Nanobody designs against a LytTR family DNA-binding domain-containing protein

The starting nanobody covered a largely nonpolar patch of short helices, strand and loop, together with the C-terminal tail, on a LytTR family DNA-binding domain-containing protein from Brevundimonas. All structures and effects on binding described here came from calculation, not experiment.

Target: FWLAGERQRRVREPAPPATFEIRDGARRLRVPVRDIVAVSSAGNYVEFRLEDGRRPLMRATLASIEAALGAQGLIRVHRAWVIHPARVTALAPDGSGDWTVQLGDLAVPLSRRFPQALAALRTDAVPEAT

Starting nanobody, numbered sequentially rather than by an antibody scheme: QVQLQESGGGLVQPGGSLRLSCAASGSGGFFAILGWYRQAPGKQRELVAAIGVLGRAKYADSVKGRFTISRDNAKNTVYLQMNSLKPEDTAVYYCTAIGIRTGREYWGQGTQVTVSS

The two are predicted to dock like this:
């Protein structure tokens, strides 16, 4: 079970891709988290924006989605939007003090009330070296 | 827990090239900043290059024009292409990451790069 010498080194097994179950009424759709581009709030529902163009709805709060997917790196950028930062293609001020986040073809507002999200996406900072 | 795993280091002649890679293992989320530091014996650790989510990069003056940092956000992986290597590039190279949600700083164990005849 040990291969030639180098197999004794501890190589971590790749983690399985994280998935999330979207419950749309009686339907259950399990998707890779990497395929979730964004989630928006709409009343008592959230709408997922999936990489393949599907837009399932789920009865949930955006806060619950932020909590469930935050460990996977999704971030809240607006009271109505959670996004996957791996999908961001551009960031620009919109002239109002807010920003527009481009996620491929999707444009999403980033509110100035979420300055930590703005700082994370702008990434001008260099890690301290000491 | 997040662990950063560097690869691609080694011994190379002056003028040669190496490509370093660093991938996160475990369920580490996503990183706002990925980067490389290096430390030669008896010297302070110094930034080599860093790259943000949108691909904006910063380089130490000593490596500009020779080294290129890039990232693959889908794979949560950072690369350092090192061309025109010099003996003074000899060092341990450390991958670094800053978590996008937490701002937490992570460091790899390092990979040795040795440039000598």
């Amino acid at each position: 079970f040990w291969l030639a010498g180098e197999r004794q080194r501890r190589v971590r097994e790749p983690a399985p891709p994280a998935t999330f179950e979207i419950r749309d009424g009686a339907r259950r759709l399990r998707v890779p988290v990497r395929d979730i581009v964004a989630v928006s709030s709409a009343g008592n529902y959230v709408e997922f924006r999936l990489e393949d163009g599907r837009r399932p709805l789920m009865r949930a709060t955006l806060a619950s989605i932020e909590a469930a997917l935050g460990a996977q790196g999704l971030i809240r950028v607006h009271r109505a939007w959670v996004i996957h930062p791996a999908r961001v293609t551009a960031l620009a001020p919109d002239g109002s003090g807010d920003w527009t986040v481009q996620l491929g073809d999707l444009a999403v507002p980033l509110s100035r009330r979420f300055p930590q999200a703005l700082a994370a996406l702008r990434t001008d900072a260099v890690p301290e070296a000491t | 827990q997040v662990q950063l795993q560097e690869s691609g280091g080694g011994l190379v002649q002056p003028g040669g090239s190496l490509r370093l890679s660093c991938a996160a293992s475990g369920s580490g989320g996503f990183f706002a900043i990925l980067g490389w530091y290096r430390q030669a014996p008896g010297k302070q650790r110094e930034l080599v290059a860093a790259i943000g989510v949108l691909g904006r990069a910063k380089y130490a003056d000593s490596v500009k024009g020779r080294f290129t940092i890039s990232r693959d956000n889908a794979k949560n992986t950072v690369y350092l292409q090192m061309n025109s290597l010099k003996p003074e590039d000899t060092a341990v190279y450390y991958c670094t990451a800053i978590g996008i949600r937490t701002g937490r700083e992570y460091w790899g164990q390092g990979t040795q790069v040795t440039v000598s005849s």

The binder's CDR1 lay against target Pro85, Ala86, Ala120 and the tail, CDR2 against Val88, Thr89, Asp124 and Val126, and CDR3 against Gly70, Ile75, Pro85, Ala120 and Pro127. Each design was made from, and compared with, the best design so far.

(1) I98T/I100V was predicted to weaken binding greatly. In CDR3, Ile98 had rested on target Pro127, and Ile100 on Ile75, Pro85 and Ala120. The variant could not be placed reliably on the target. Smaller side chains may have left these nonpolar contacts underfilled, although the two changes were not separated.

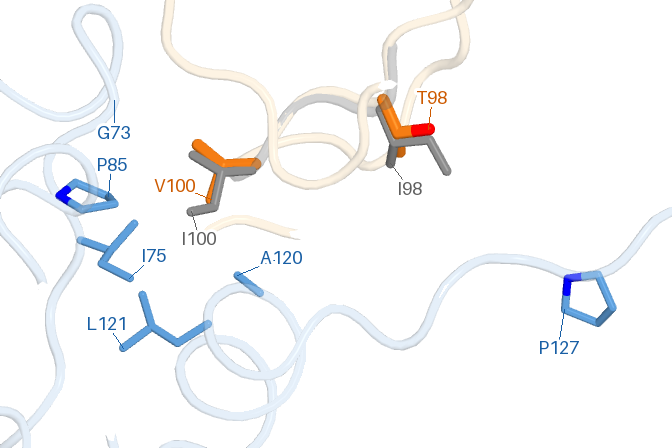
I98T/I100V near target Ile75, Pro85, Ala120 and Pro127, with old side chains gray, new ones orange and target residues blue. The close-ups each come from a single predicted structure, whose polar contacts are dashed; the text goes by what most predictions agree on, which may be fewer bonds.

(2) With A32S/R56N, predicted affinity was higher. Ser32 in CDR1 kept alanine's contact with target Ala120. In CDR2, Arg56 had formed a salt bridge to target Asp124, whereas Asn56 lay against Thr123. Binder Val53 also reached target Leu121, and binder Ile100 reached Gly73. The salt bridge thus seemed dispensable, though neither change could be credited alone. Both were carried forward.

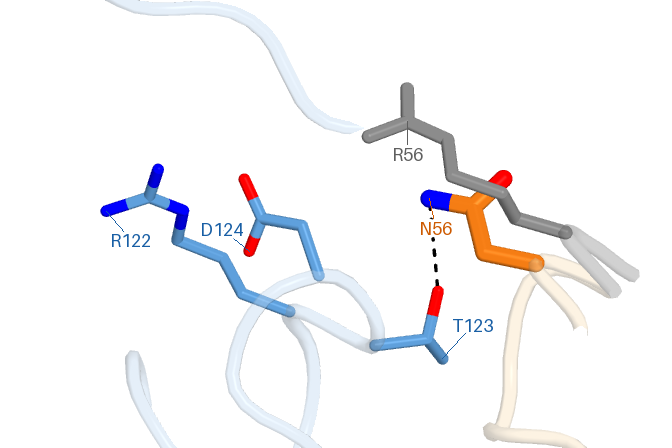
R56N beside target Arg122, Thr123 and Asp124.

(3) G99N was expected to hurt badly. Neither glycine nor asparagine at this CDR3 position touched the target consistently, but the binder shifted. Its Phe30 gained contacts with target Gln72 and His84, while its Ile100 lost Gly73, Ile75 and Pro85. In this loop, asparagine seemed to disturb its neighbor's packing without finding a partner itself.

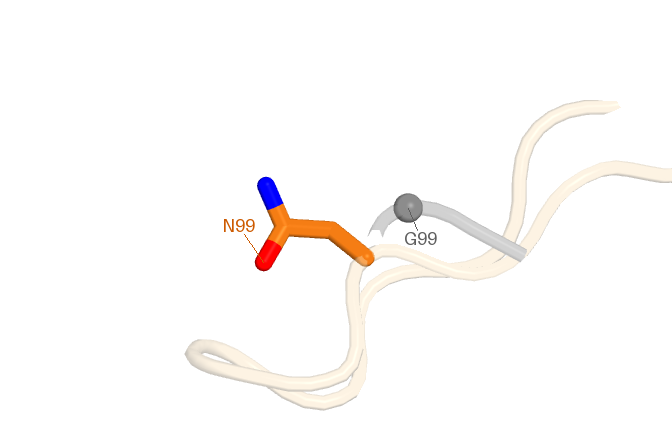
G99N, with no target residue near enough to be drawn.

(4) For G99N/R101G, predicted binding was reduced. The binder again shifted, and position 99, previously without a partner, now hydrogen-bonded to the backbone of target Gly70 and Ala71. Arg101 had leaned on Gly70, which Gly101 only brushed. Binder Ser32 lost target Ala120, and binder Ile100 lost Gly73. The setback was smaller than with G99N alone, suggesting that removing the arginine made room for the asparagine.

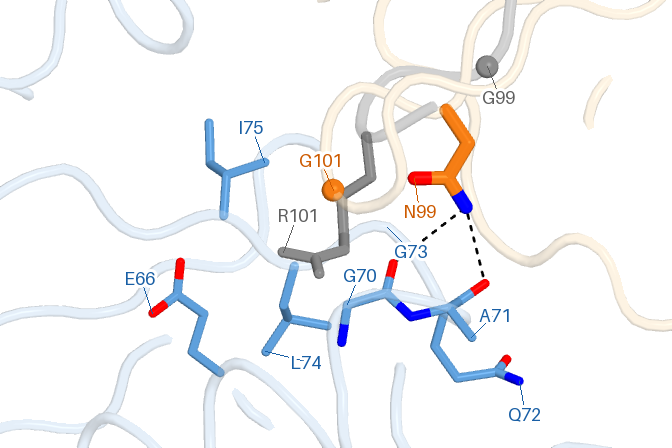
G99N/R101G beside target Gly70, Ala71, Leu74 and Ile75.

(5) Predicted affinity was much lower with F30S/E105N, and no dependable pose emerged. Phe30 in CDR1 had covered target Pro85 and Ala86, whereas Glu105 in CDR3 had hardly met target Trp2. Loss of the aromatic ring was the likelier cause, but it was not tested alone.

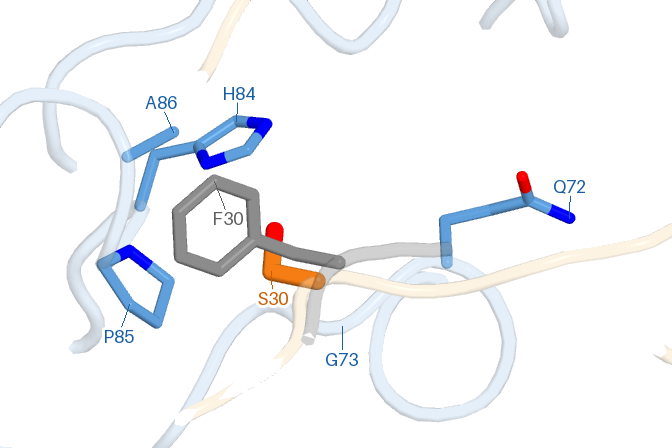
F30S near target His84, Pro85 and Ala86.

(6) I100G was predicted to weaken binding severely. Ile100 had sat against target Gly73, Ile75, Pro85 and Ala120, and without it the binder's placement was uncertain. With Arg101 still next door, the loop apparently depended on this hydrophobic anchor.

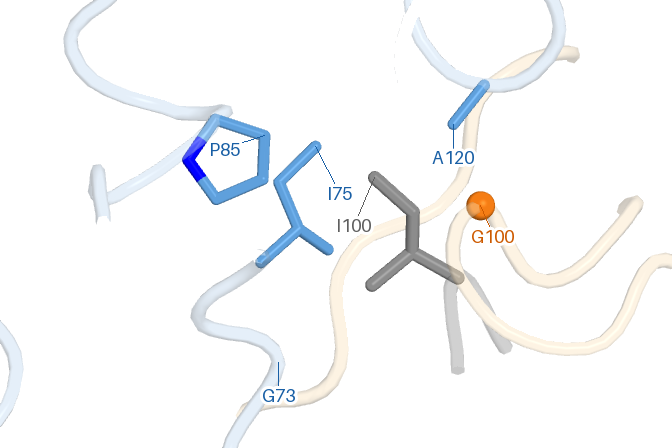
I100G near target Gly73, Ile75, Pro85 and Ala120.

(7) G26L/G52K sharply reduced predicted binding and left no credible pose. Gly26 in CDR1 had only grazed target Ala15, as Gly52 in CDR2 had Thr123. Such faint contacts did not explain the result; either glycine may have provided clearance or a backbone shape that larger residues disfavor.

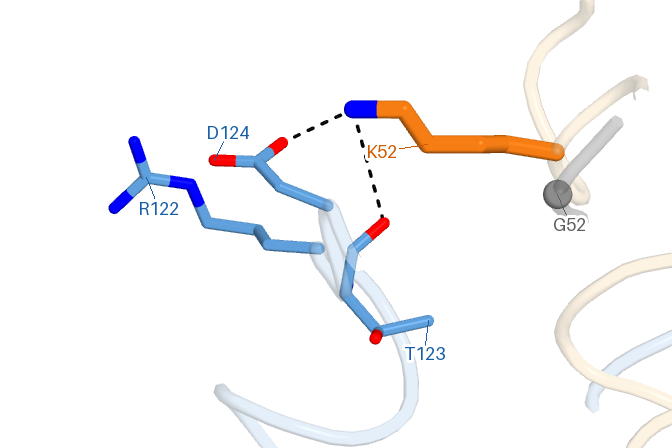
G52K near target Arg122, Thr123 and Asp124.

(8) I100G/R101G was expected to help. Gly100 retained only a light touch on the target patch around Ile75, but the binder shifted, and position 101 exchanged arginine's packing on target Gly70 for a backbone-to-backbone hydrogen bond with Leu74. Binder Phe30 gained a similar bond to target Gln72 and packed against His84, while contacts with target Leu121 and, from binder Asn73, with Ala86 were lost. Given design 6, the benefit required R101G, perhaps because two glycines let the main chain approach closely. Both changes were kept.

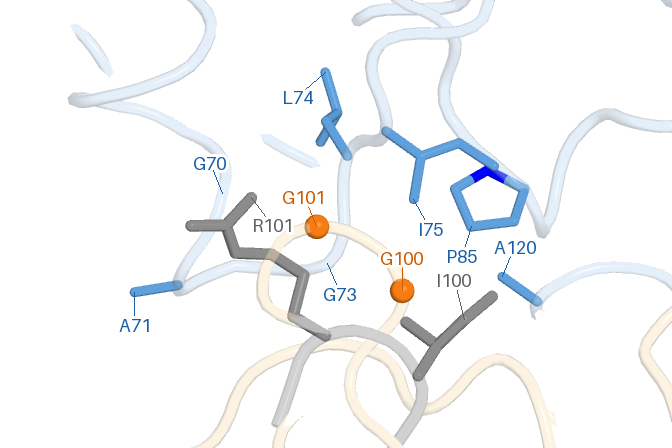
I100G/R101G beside target Gly70, Gly73, Leu74 and Ile75.

(9) With I33N, predicted affinity was far lower. Ile33 in CDR1 had packed against target Ala120; Asn33 instead touched Ala125 and hydrogen-bonded to the backbone of Arg122 and Ala125. The target's tail rearranged its framework contacts, with Thr130 losing both packing from binder Tyr37 and a backbone bond to binder Arg45. The new polar bonds apparently did not repay these losses.

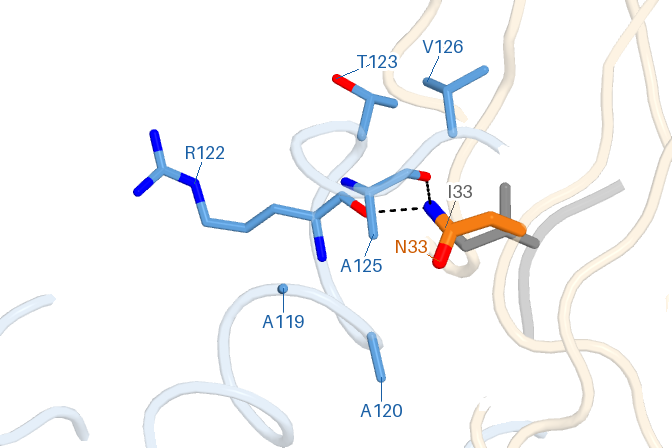
I33N among target Ala120, Arg122 and Ala125.

(10) F30P/K58E was predicted to weaken binding markedly, and the complex could not be modelled with confidence. Proline lacks both the ring that covered target His84, Pro85 and Ala86 and a backbone NH, which might have served the bond to Gln72. Binder Lys58 had contacted target Thr123 and Glu128 and bonded to the Val126 backbone, so glutamate there risked charge repulsion. Either change could have been responsible.

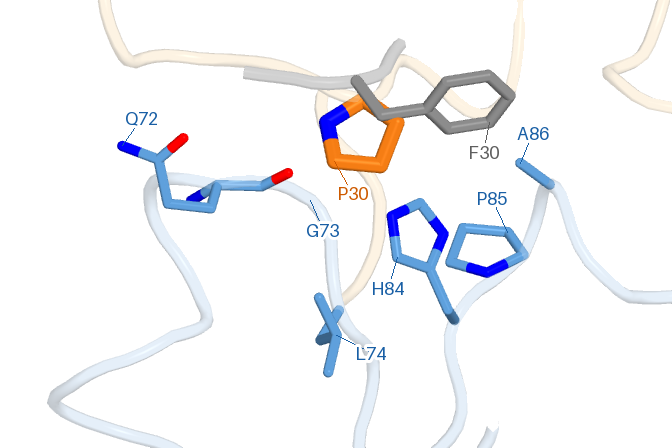
F30P laid onto the earlier design's pose, near target Gln72, His84, Pro85 and Ala86.

(11) G26R/F30Y was expected to hurt considerably. No reliable pose was found. Tyrosine kept the ring of binder Phe30, but its hydroxyl may have fitted poorly in the site by target His84 and Pro85. Alternatively, binder Gly26, which only skimmed target Ala15, may have been needed, since it was also replaced in design 7.

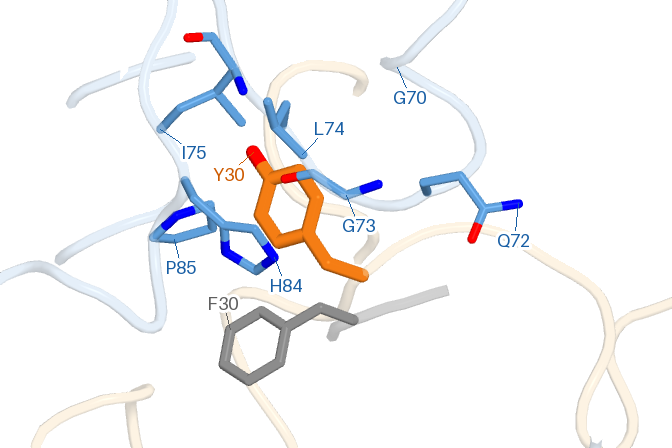
F30Y laid onto the earlier design's pose, near target Gln72, Ile75, His84 and Pro85.

(12) Predicted binding was greatly reduced by V53L/L54R, with no trustworthy placement of the binder. In CDR2, Val53 had rested on target Pro85, and Leu54 on Val88, Thr89 and Ala90. Extra bulk or a charge on this mostly nonpolar surface could each have spoiled the fit.

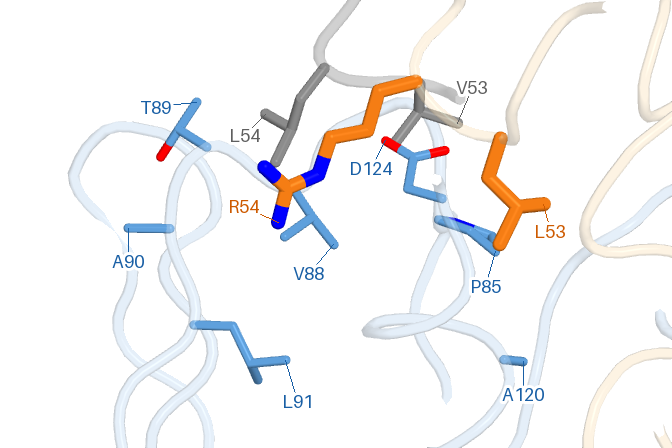
V53L/L54R near target Pro85, Val88, Thr89 and Ala90.

(13) G100F made predicted affinity much lower and left the pose unresolved. Binder Gly100 had lain lightly over target Gly73, Leu74, Ile75 and Ala120. Although isoleucine had suited the earlier loop, the repositioned one probably had no room for a phenyl ring.

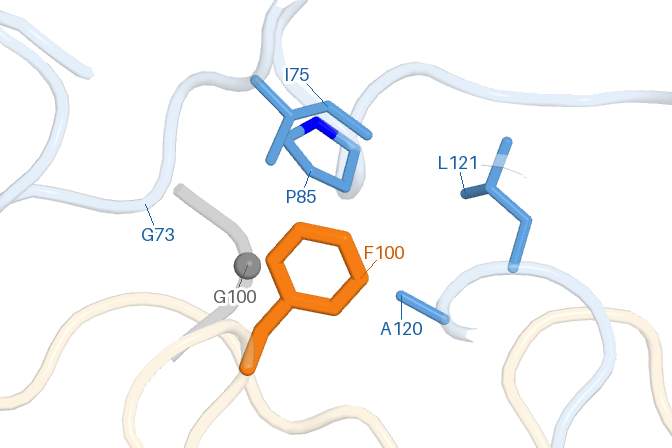
G100F near target Gly73, Ile75, Pro85 and Ala120.

(14) G99N was predicted to strengthen binding greatly. Where glycine had made no lasting contact, Asn99 hydrogen-bonded to the backbone of target Gly70 and Ala71, at a helix end where carbonyls are often free. Binder Ser32 gained packing on target Pro85 and a bond to the Ala120 backbone, and binder Ile33 reached Val126. Comparison with designs 3 and 4 suggested that the asparagine paid off only with glycine at both 100 and 101. The change was retained.

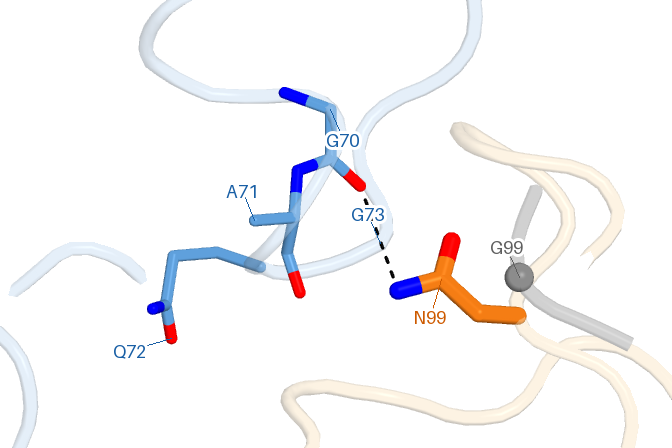
G99N beside target Gly70, Ala71, Gln72 and Gly73.

(15) For S32L/G101L, predicted affinity was far lower. Leu32 packed against target Pro85 and Ala120 but could not make serine's hydrogen bond, and Leu101 pressed on target Ile75, which glycine had barely met. The binder shifted, its Ile33 losing target Ala120 and its Gln44 and Arg45 losing Ala129 and Thr130. One or both leucines may have pried the surfaces apart.

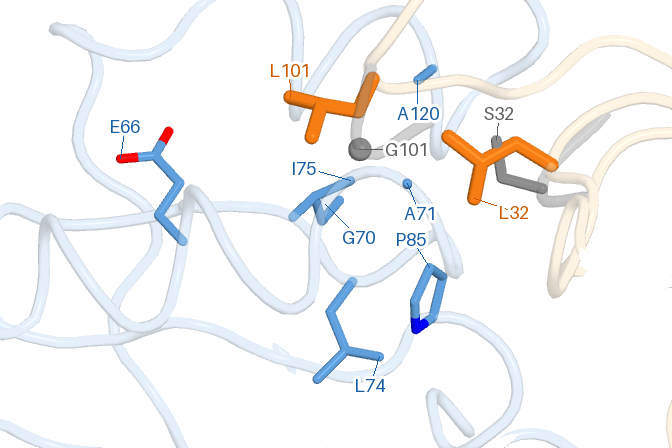
S32L/G101L near target Leu74, Ile75, Pro85 and Ala120.

(16) S32T/T102R was expected to hurt. Thr32 preserved serine's contacts and added packing on target Ala120. In CDR3, Thr102 had scarcely reached target Gly70 and Ala71; Arg102 lay against both and bonded to the Ala67 backbone. However, binder Asn99 lost its bond to Gly70. The arginine may have crowded it, though the threonine could not be excluded.

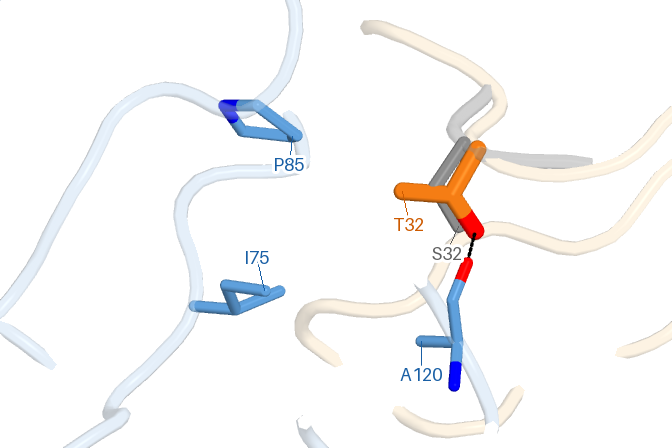
S32T near target Ile75, Pro85 and Ala120.

Design 14, carrying A32S/R56N/G99N/I100G/R101G, was the best overall, with a confidently modelled interface and predicted binding far stronger than at the start.

Final sequence: QVQLQESGGGLVQPGGSLRLSCAASGSGGFFSILGWYRQAPGKQRELVAAIGVLGNAKYADSVKGRFTISRDNAKNTVYLQMNSLKPEDTAVYYCTAINGGTGREYWGQGTQVTVSS

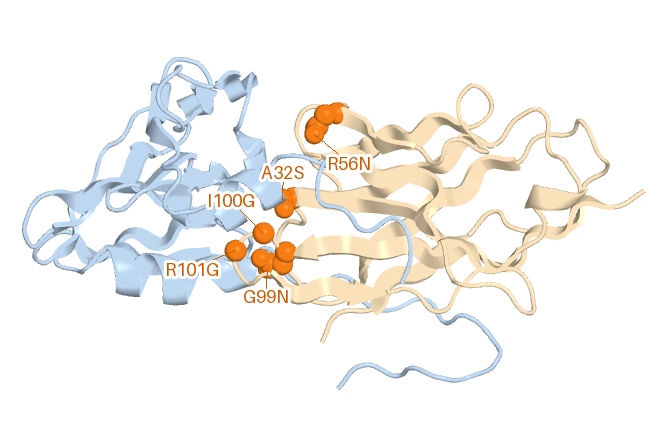
The final complex, with the target pale blue, the binder pale orange and side chains that differ from the start as orange spheres.

The predictions favored a binder that combined nonpolar packing with hydrogen bonds to the target's backbone. The patch from target His84 to Ala90 was best served by an aromatic Phe30 and aliphatic Val53 and Leu54. Near target Ala120, the preferred pairing was a small hydrogen-bond donor at binder position 32 and hydrophobic Ile33. The target's tail was held by binder Lys58 and by framework residues, including Tyr37, Arg45 and Leu47. Against target Gly70 to Ile75, the favored CDR3 had Asn99 followed by two glycines, a combination whose parts were not beneficial in every setting.

The predictions argued against bulk at positions 100 and 101 of that loop and against asparagine at 33. Less certainly, because they were tested only in pairs, they also disfavored replacing Phe30 or the glycines at 26 and 52, enlarging Ser32, and placing arginine at 54 or 102 or an acid at 58.